The target is a DUF7352 domain-containing protein from Bacteroidales, and the sequence used may represent a single domain of it. Its binding site is a surface of β-strands and adjoining loops, faced by helices 2 and 3 of an 82-residue minibinder.

Target sequence: MKRIFKYELIVADHSKLCLPIGSRILSVQVQRGTVCLWAIVDEYQKELCFVDIYMYGTGQHVSDADLAGKRFAGTVQLGDLVCHVFLEYDENVQYLIV

Starting binder: SVSREDRESVLRQAERILRENAREGADPAINQILNVVLDFYPSAVALRVAQAIAEAFRDADDDPEKKVRNSLEAIRRILEAQ

The two are predicted to dock like this:
Amino acid sequence: MKRIFKYELIVADHSKLCLPIGSRILSVQVQRGTVCLWAIVDEYQKELCFVDIYMYGTGQHVSDADLAGKRFAGTVQLGDLVCHVFLEYDENVQYLIV
Amino acid sequence: SVSREDRESVLRQAERILRENAREGADPAINQILNVVLDFYPSAVALRVAQAIAEAFRDADDDPEKKVRNSLEAIRRILEAQ
């Protein structure tokens, strides 16, 4: 049975999120002052994997090497802070583009 | 390598996180504990820790204290084997 779960993210240049394999990432947004990621997960899947999360500020210099292999997930605002969230993951995770 | 002092610090923080989340499910505990484990251990170790917590929560029924105890026991075994 698949469900949509919410994951609270820390604000950091780089962090990791643990999800079941086969999860599908929906979106990244702010909810009640917290950066959150929603994903469709199989709650009965026992095998887990990582998603790497990278956050860049507006005006921050980024190189092609920084962005290679990463997928843009969204731009979010926390007060005066604007973060551009990128994800890096292998074939065990999918991104649901809508 | 990770010192005994650092391992015990990780286990104390893991216990606190487990107790705060035992009634809410495994996912919040797993993802908070990963942040602590990754400061000291490789990602492969952190992943084994995450899987062990998920198993311990499944096997403990609706008993929060059993979830905490079994998870900590599994985490300790994994970290001590490193």

All structures and effects on binding described here come from computational prediction, and none has been measured. Each variant is built on, and compared with, the current lead, which is initially the starting binder.

## Variant 1: L47V and Q51T

Swapping L47V and Q51T in helix 3 lowers predicted affinity. In the lead, binder L47 rests against target L48 and F50, and binder Q51 against L48. The variant cannot be placed reliably. Shorter, β-branched side chains may reach this patch less well and suit the helix poorly.

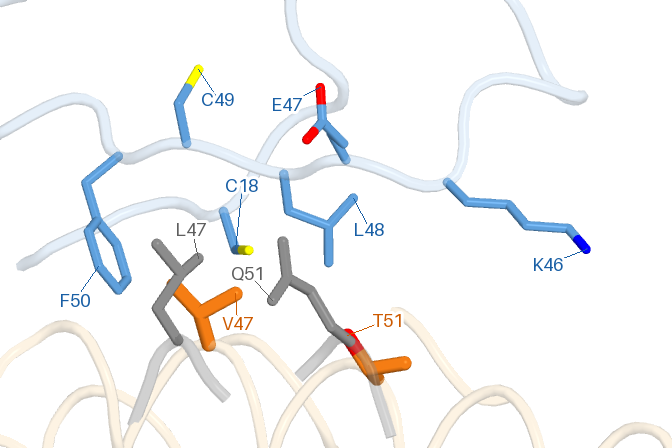
L47V and Q51T near target L48, C49 and F50, with old side chains gray, new ones orange and target residues blue. Each close-up shows one of several predicted models, with close polar atoms joined by dashes; the discussion ignores those that don't recur across predictions.

## Variant 2: A46L and L47S

With A46L and L47S, the modelled interaction gets weaker. Binder A46 only grazes target F50, while its helix 3 neighbor L47 covers L48 and F50. No dependable binding geometry emerges, so crowding by leucine and lost hydrophobic contact from serine both remain possible causes.

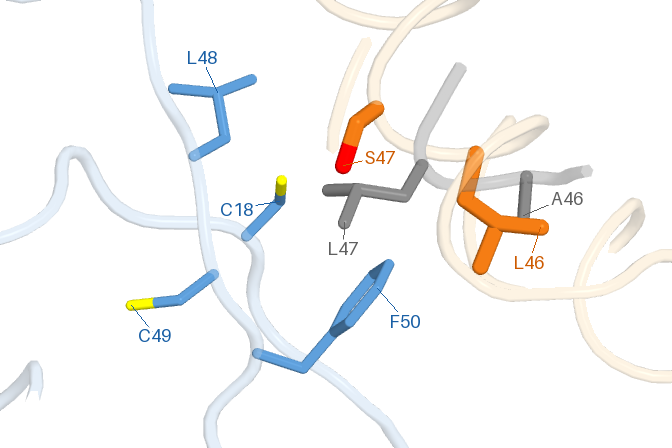
A46L and L47S near target C18, L48 and F50.

## Variant 3: L38W

The helix 2 swap L38W gives lower predicted affinity. The original leucine lies against target K16. The tryptophan variant's position on the target is uncertain, leaving no contacts to explain the decline.

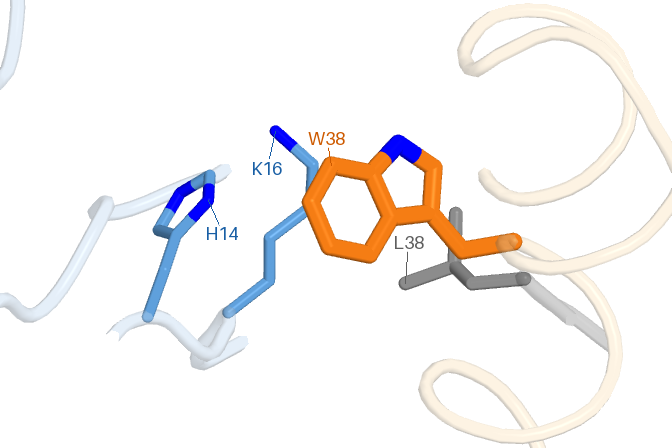
L38W beside target H14 and K16.

## Variant 4: L34F and R58K

Together, L34F and R58K weaken the modelled interaction. Binder L34, in helix 2, meets target C18 and F50, while R58, in helix 3, sits close to the like-charged target K46. The variant's placement is unresolved. Phenylalanine may be too bulky, and lysine retains the positive charge.

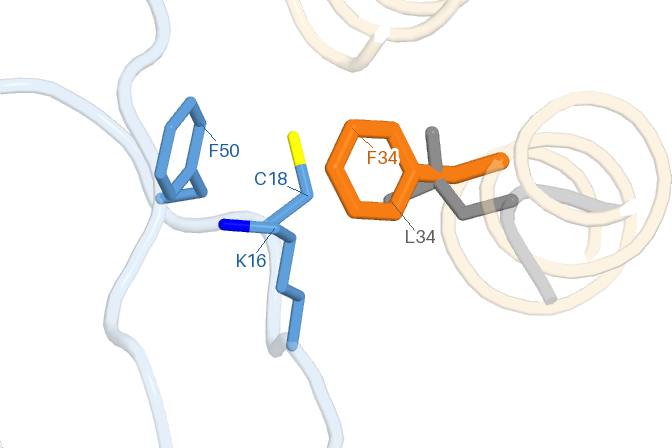
L34F near target K16, C18 and F50.

## Variant 5: N31D and L47I

Combining N31D with L47I makes predicted affinity much lower. Binder N31, in helix 2, touches target L17 and C18 and hydrogen-bonds to the C18 backbone. The variant has no trustworthy bound arrangement. Aspartate lacks asparagine's side-chain hydrogen-bond donor, though isoleucine could also disturb the fit against target L48 and F50.

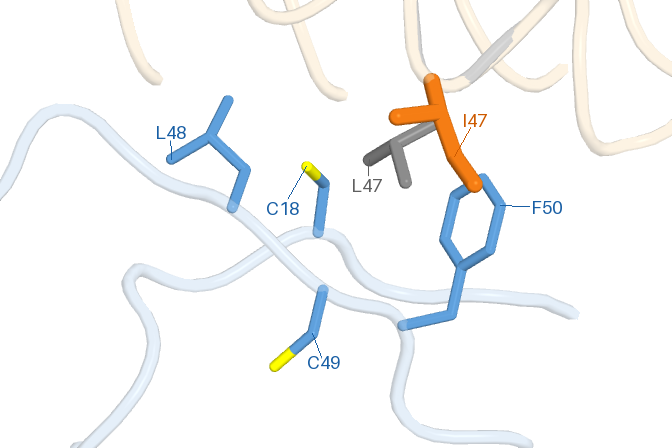
L47I, overlaid on the lead's pose, near target L48, C49 and F50.

## Variant 6: N31M

For N31M alone, predicted affinity is lower, and the model does not settle on a binding mode. Methionine offers hydrophobic surface but cannot replace an amide's hydrogen bonding, which suggests that the link to the target C18 backbone matters.

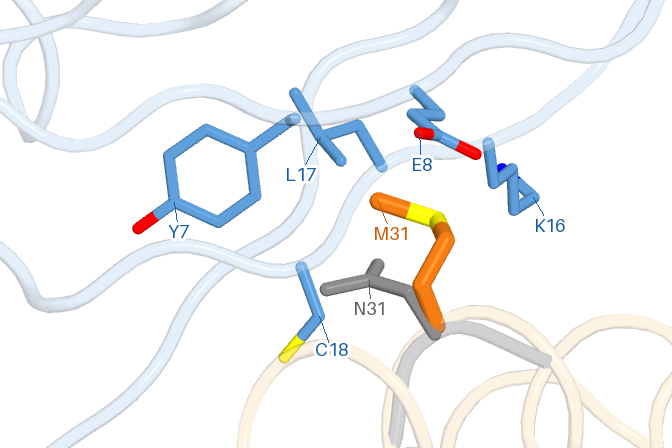
N31M, overlaid on the lead's pose, near target Y7, L17 and C18.

## Variant 7: N31D and Q51E

The swaps N31D and Q51E leave the modelled interaction far weaker. Both turn neutral amides into acids, one facing target C18 and the other L48, and the complex is poorly defined. N31D is shared with variant 5 and is a likely contributor, although neither variant isolates it.

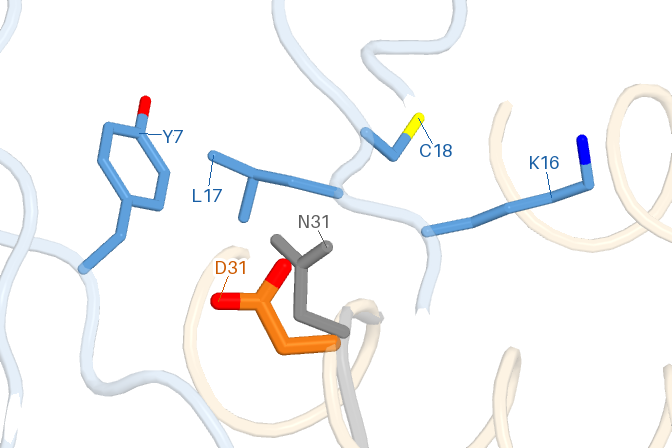
N31D, overlaid on the lead's pose, near target K16, L17 and C18.

## Variant 8: L34V and R58D

With L34V and R58D, predicted affinity is higher. Binder D58 forms a salt bridge with target K46, replacing a like-charge pairing. The smaller V34 keeps its contact with target F50 but releases C18.

Elsewhere, binder N35 gains a hydrogen bond to the target K16 backbone, and binder A46 and L47 settle against F50 and C49, respectively. Binder D27 leaves target F5, and N31 loses its packing on L17 and C18 while retaining its hydrogen bond. Charge complementarity and a reseated helix pair could both contribute. This variant becomes the current lead.

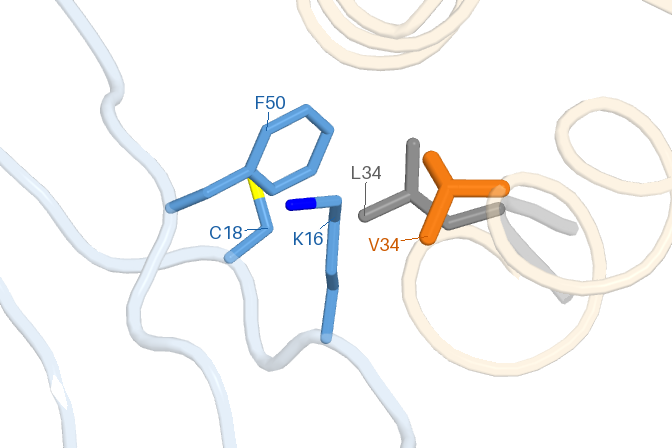
L34V near target K16, C18 and F50.

## Variant 9: N31F

Introducing N31F sharply lowers predicted affinity and leaves the binder without a well-defined position. The lead's asparagine now contributes just its hydrogen bond to the target C18 backbone. As with methionine, a nonpolar replacement seems unable to compensate, and the ring may add crowding.

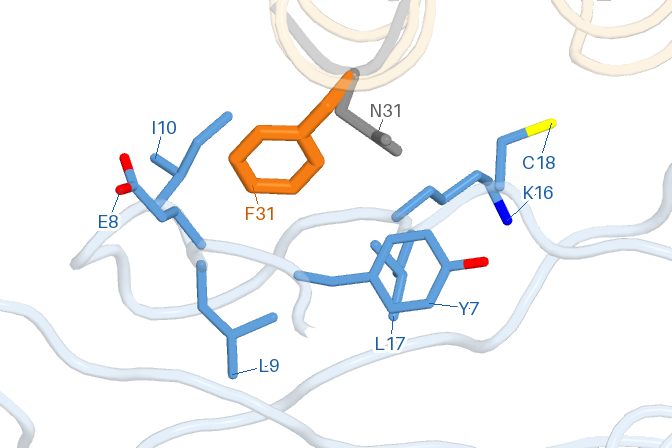
N31F, overlaid on the lead's pose, near target Y7, L17 and C18.

## Variant 10: N35S and A50E

The modelled interaction with N35S and A50E is much weaker. Binder N35 touches target I10 and bonds to the K16 backbone, while binder A50, in helix 3, brushes C18 and L48. The variant cannot be positioned with confidence. Serine may be too short, and glutamate may force a charge into hydrophobic surroundings.

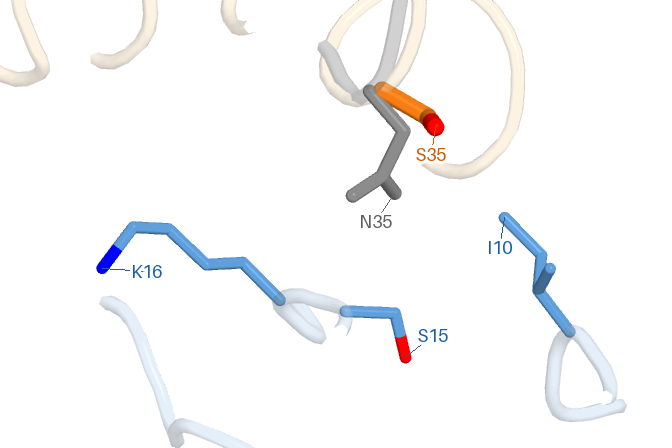
N35S, overlaid on the lead's pose, near target I10, S15 and K16.

## Variant 11: L38W

On the current lead, L38W gives much higher predicted affinity. Leucine reaches only target K16, whereas the broad indole ring lies across H14, S15 and K16, plausibly burying more of the strand. The same swap was unfavorable in variant 3, so its benefit appears to depend on L34V, R58D or both. W38 is carried forward.

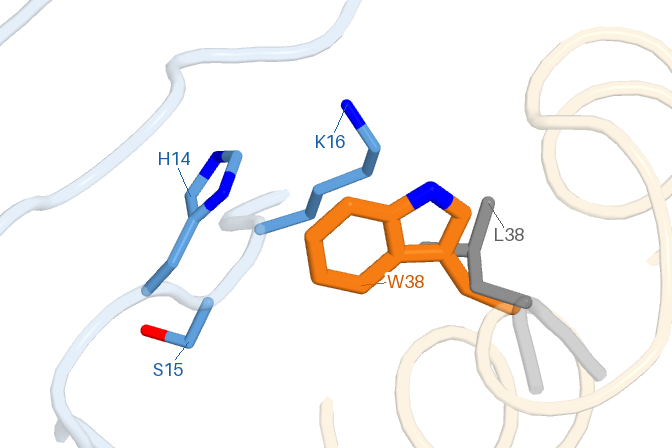
L38W beside target H14, S15 and K16.

## Variant 12: W38L and Q51R

Pairing W38L with Q51R greatly weakens the modelled interaction. Binder L38 again contacts only target K16. Binder Q51's hydrogen bond to the target K46 backbone is lost, and arginine merely skims K46, E47 and L48. Binder N31 regains contact with target L17. Given variant 11, losing tryptophan could explain much of the drop, leaving arginine's share unclear.

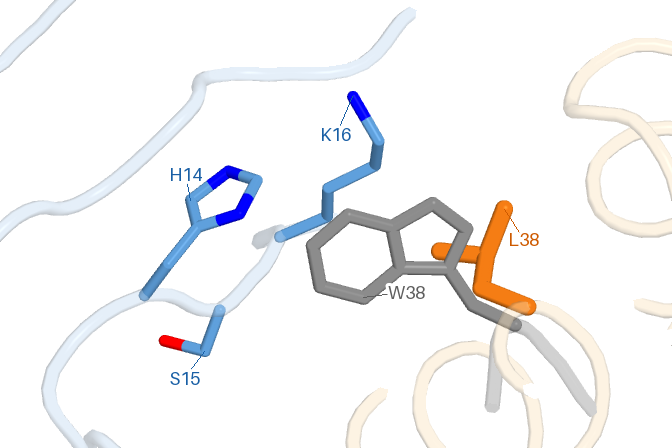
W38L beside target H14, S15 and K16.

## Variant 13: A46W

Predicted affinity with A46W is far lower. The lead's alanine sits directly against target F50, and the variant yields no credible docking arrangement. There is probably too little room between helix 3 and the target for an indole ring.

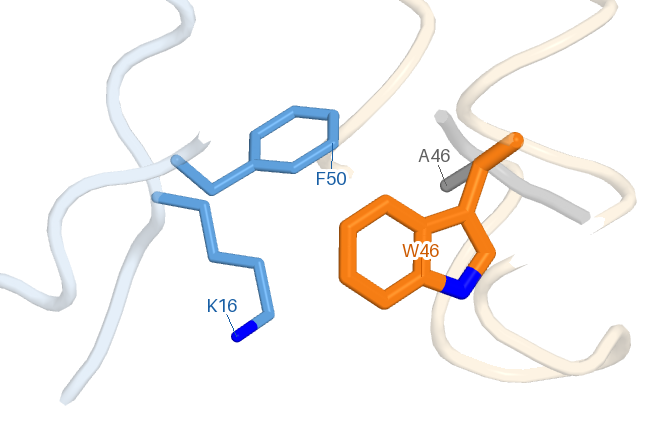
A46W near target K16 and F50.

## Variant 14: A50D

The swap A50D makes the modelled interaction much weaker, with no reliable placement on the target. Binder A50 has only slight contact with target C18 and L48, but an acid there may lose hydration without gaining a charged partner. That would also fit the glutamate in variant 10.

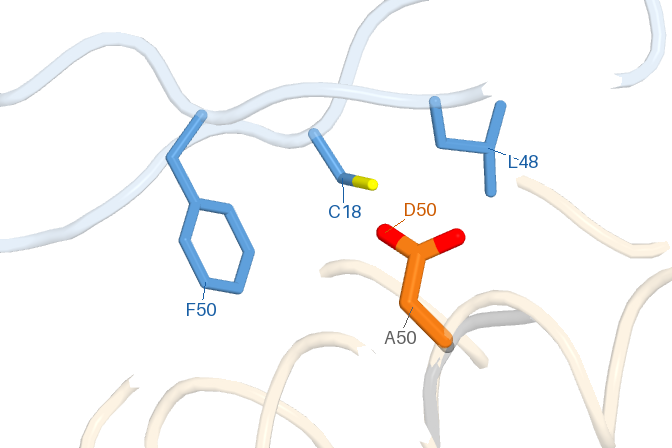
A50D, overlaid on the lead's pose, near target C18, L48 and F50.

## Variant 15: D27M and S43E

With D27M and S43E, the modelled interaction gets stronger. In helix 2, binder D27 touches target Y7, whereas methionine reaches the hydrophobic C18 and L48. In helix 3, E43 retains serine's contact with target F50 and adds packing and a salt bridge with K16, despite lying near the like-charged D52. Binder N31 also packs against C18 again. Either swap could account for the gain, and both enter the current lead.

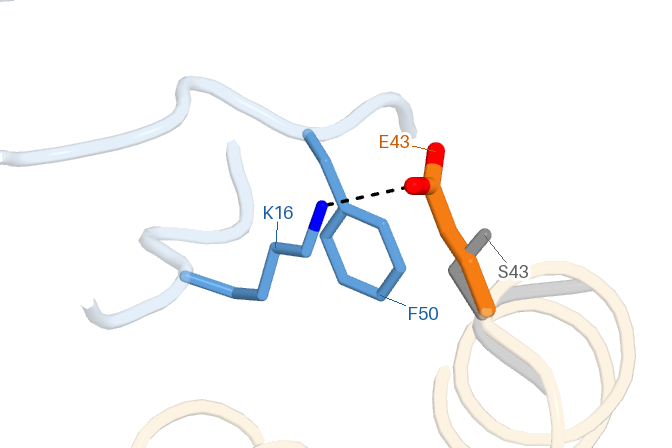
S43E beside target K16 and F50.

## Variant 16: M27G

After M27G, predicted affinity is lower. Methionine's contacts with target C18 and L48 vanish, and glycine makes no lasting contact of its own. Binder N31 also loses its packing on C18, and Q51 loses a hydrogen bond to the target L48 backbone. Methionine thus seems to steady its neighbors, although glycine may additionally loosen the helix.

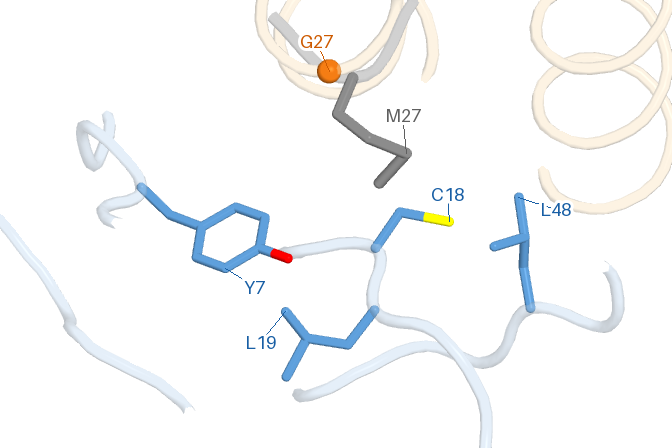
M27G near target Y7, C18 and L48.

## Variant 17: N35V

The helix 2 swap N35V weakens the modelled interaction. Asparagine nestles against target I10 and K16 and hydrogen-bonds to the K16 backbone, while valine keeps only a glancing contact with I10. Together with the serine in variant 10, this suggests that both reach and polarity matter.

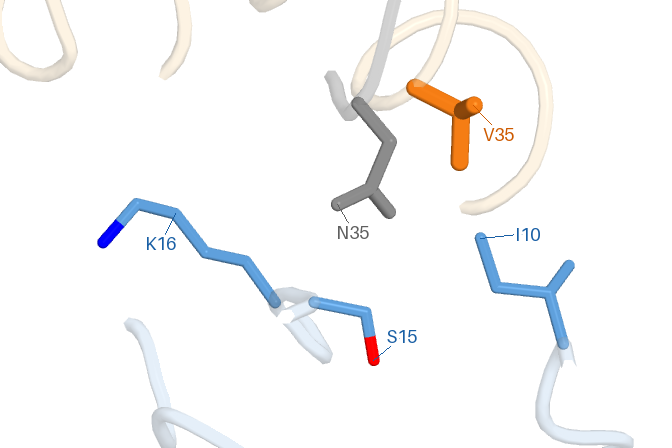
N35V near target I10, S15 and K16.

## Variant 18: A46I

With A46I, predicted affinity falls steeply. Isoleucine still contacts target F50, but binder W38, E43 and L47 lose their packing on target S15, K16 and C49, respectively. The extra bulk probably props the binder away from the strands, consistent with the leucine and tryptophan tried here.

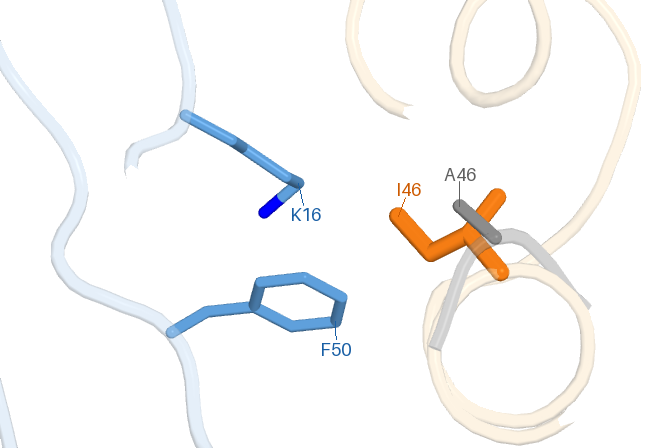
A46I near target K16 and F50.

## Final design

The best design overall is variant 15, which carries D27M, L34V, L38W, S43E and R58D. Its predicted affinity is much higher than that of the starting binder, and its interface is modelled with confidence.

Final sequence: SVSREDRESVLRQAERILRENAREGAMPAINQIVNVVWDFYPEAVALRVAQAIAEAFDDADDDPEKKVRNSLEAIRRILEAQ

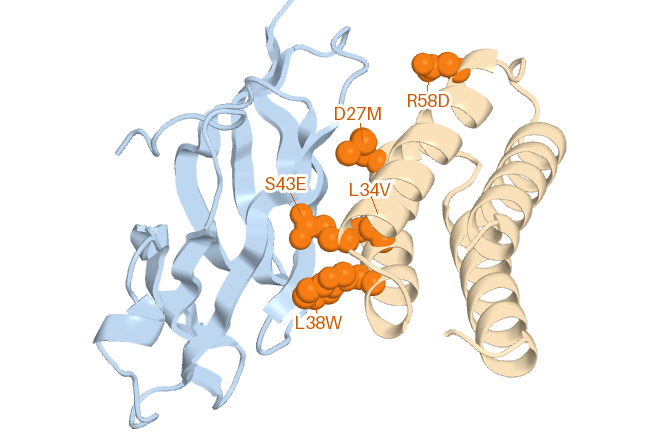
The final complex, with the target pale blue, the binder pale orange and side chains that differ from the start shown as orange spheres.

## What the target wants

The predictions favor hydrophobic cover over target C18, L48, C49 and F50, supplied by binder M27, I30, V34, A46 and L47. Alanine is preferred at binder positions 46 and 50, where space appears limited. Leucine remains the choice at binder position 47, though its replacements were only tested alongside other swaps.

Around this patch, the predictions favor amides that hydrogen-bond to the target backbone: binder N31 to C18, N35 to K16 and, less certainly, Q51 to K46 and L48. Acids at binder positions 43 and 58 pair with target K16 and K46, although each arrived with a second swap. Tryptophan at binder position 38 covers target H14 to K16, but helps only in the background containing V34 and D58.

The swaps to avoid, according to these predictions, are added bulk at binder position 46, acids at 50, glycine at 27 and replacement of either asparagine at 31 or 35.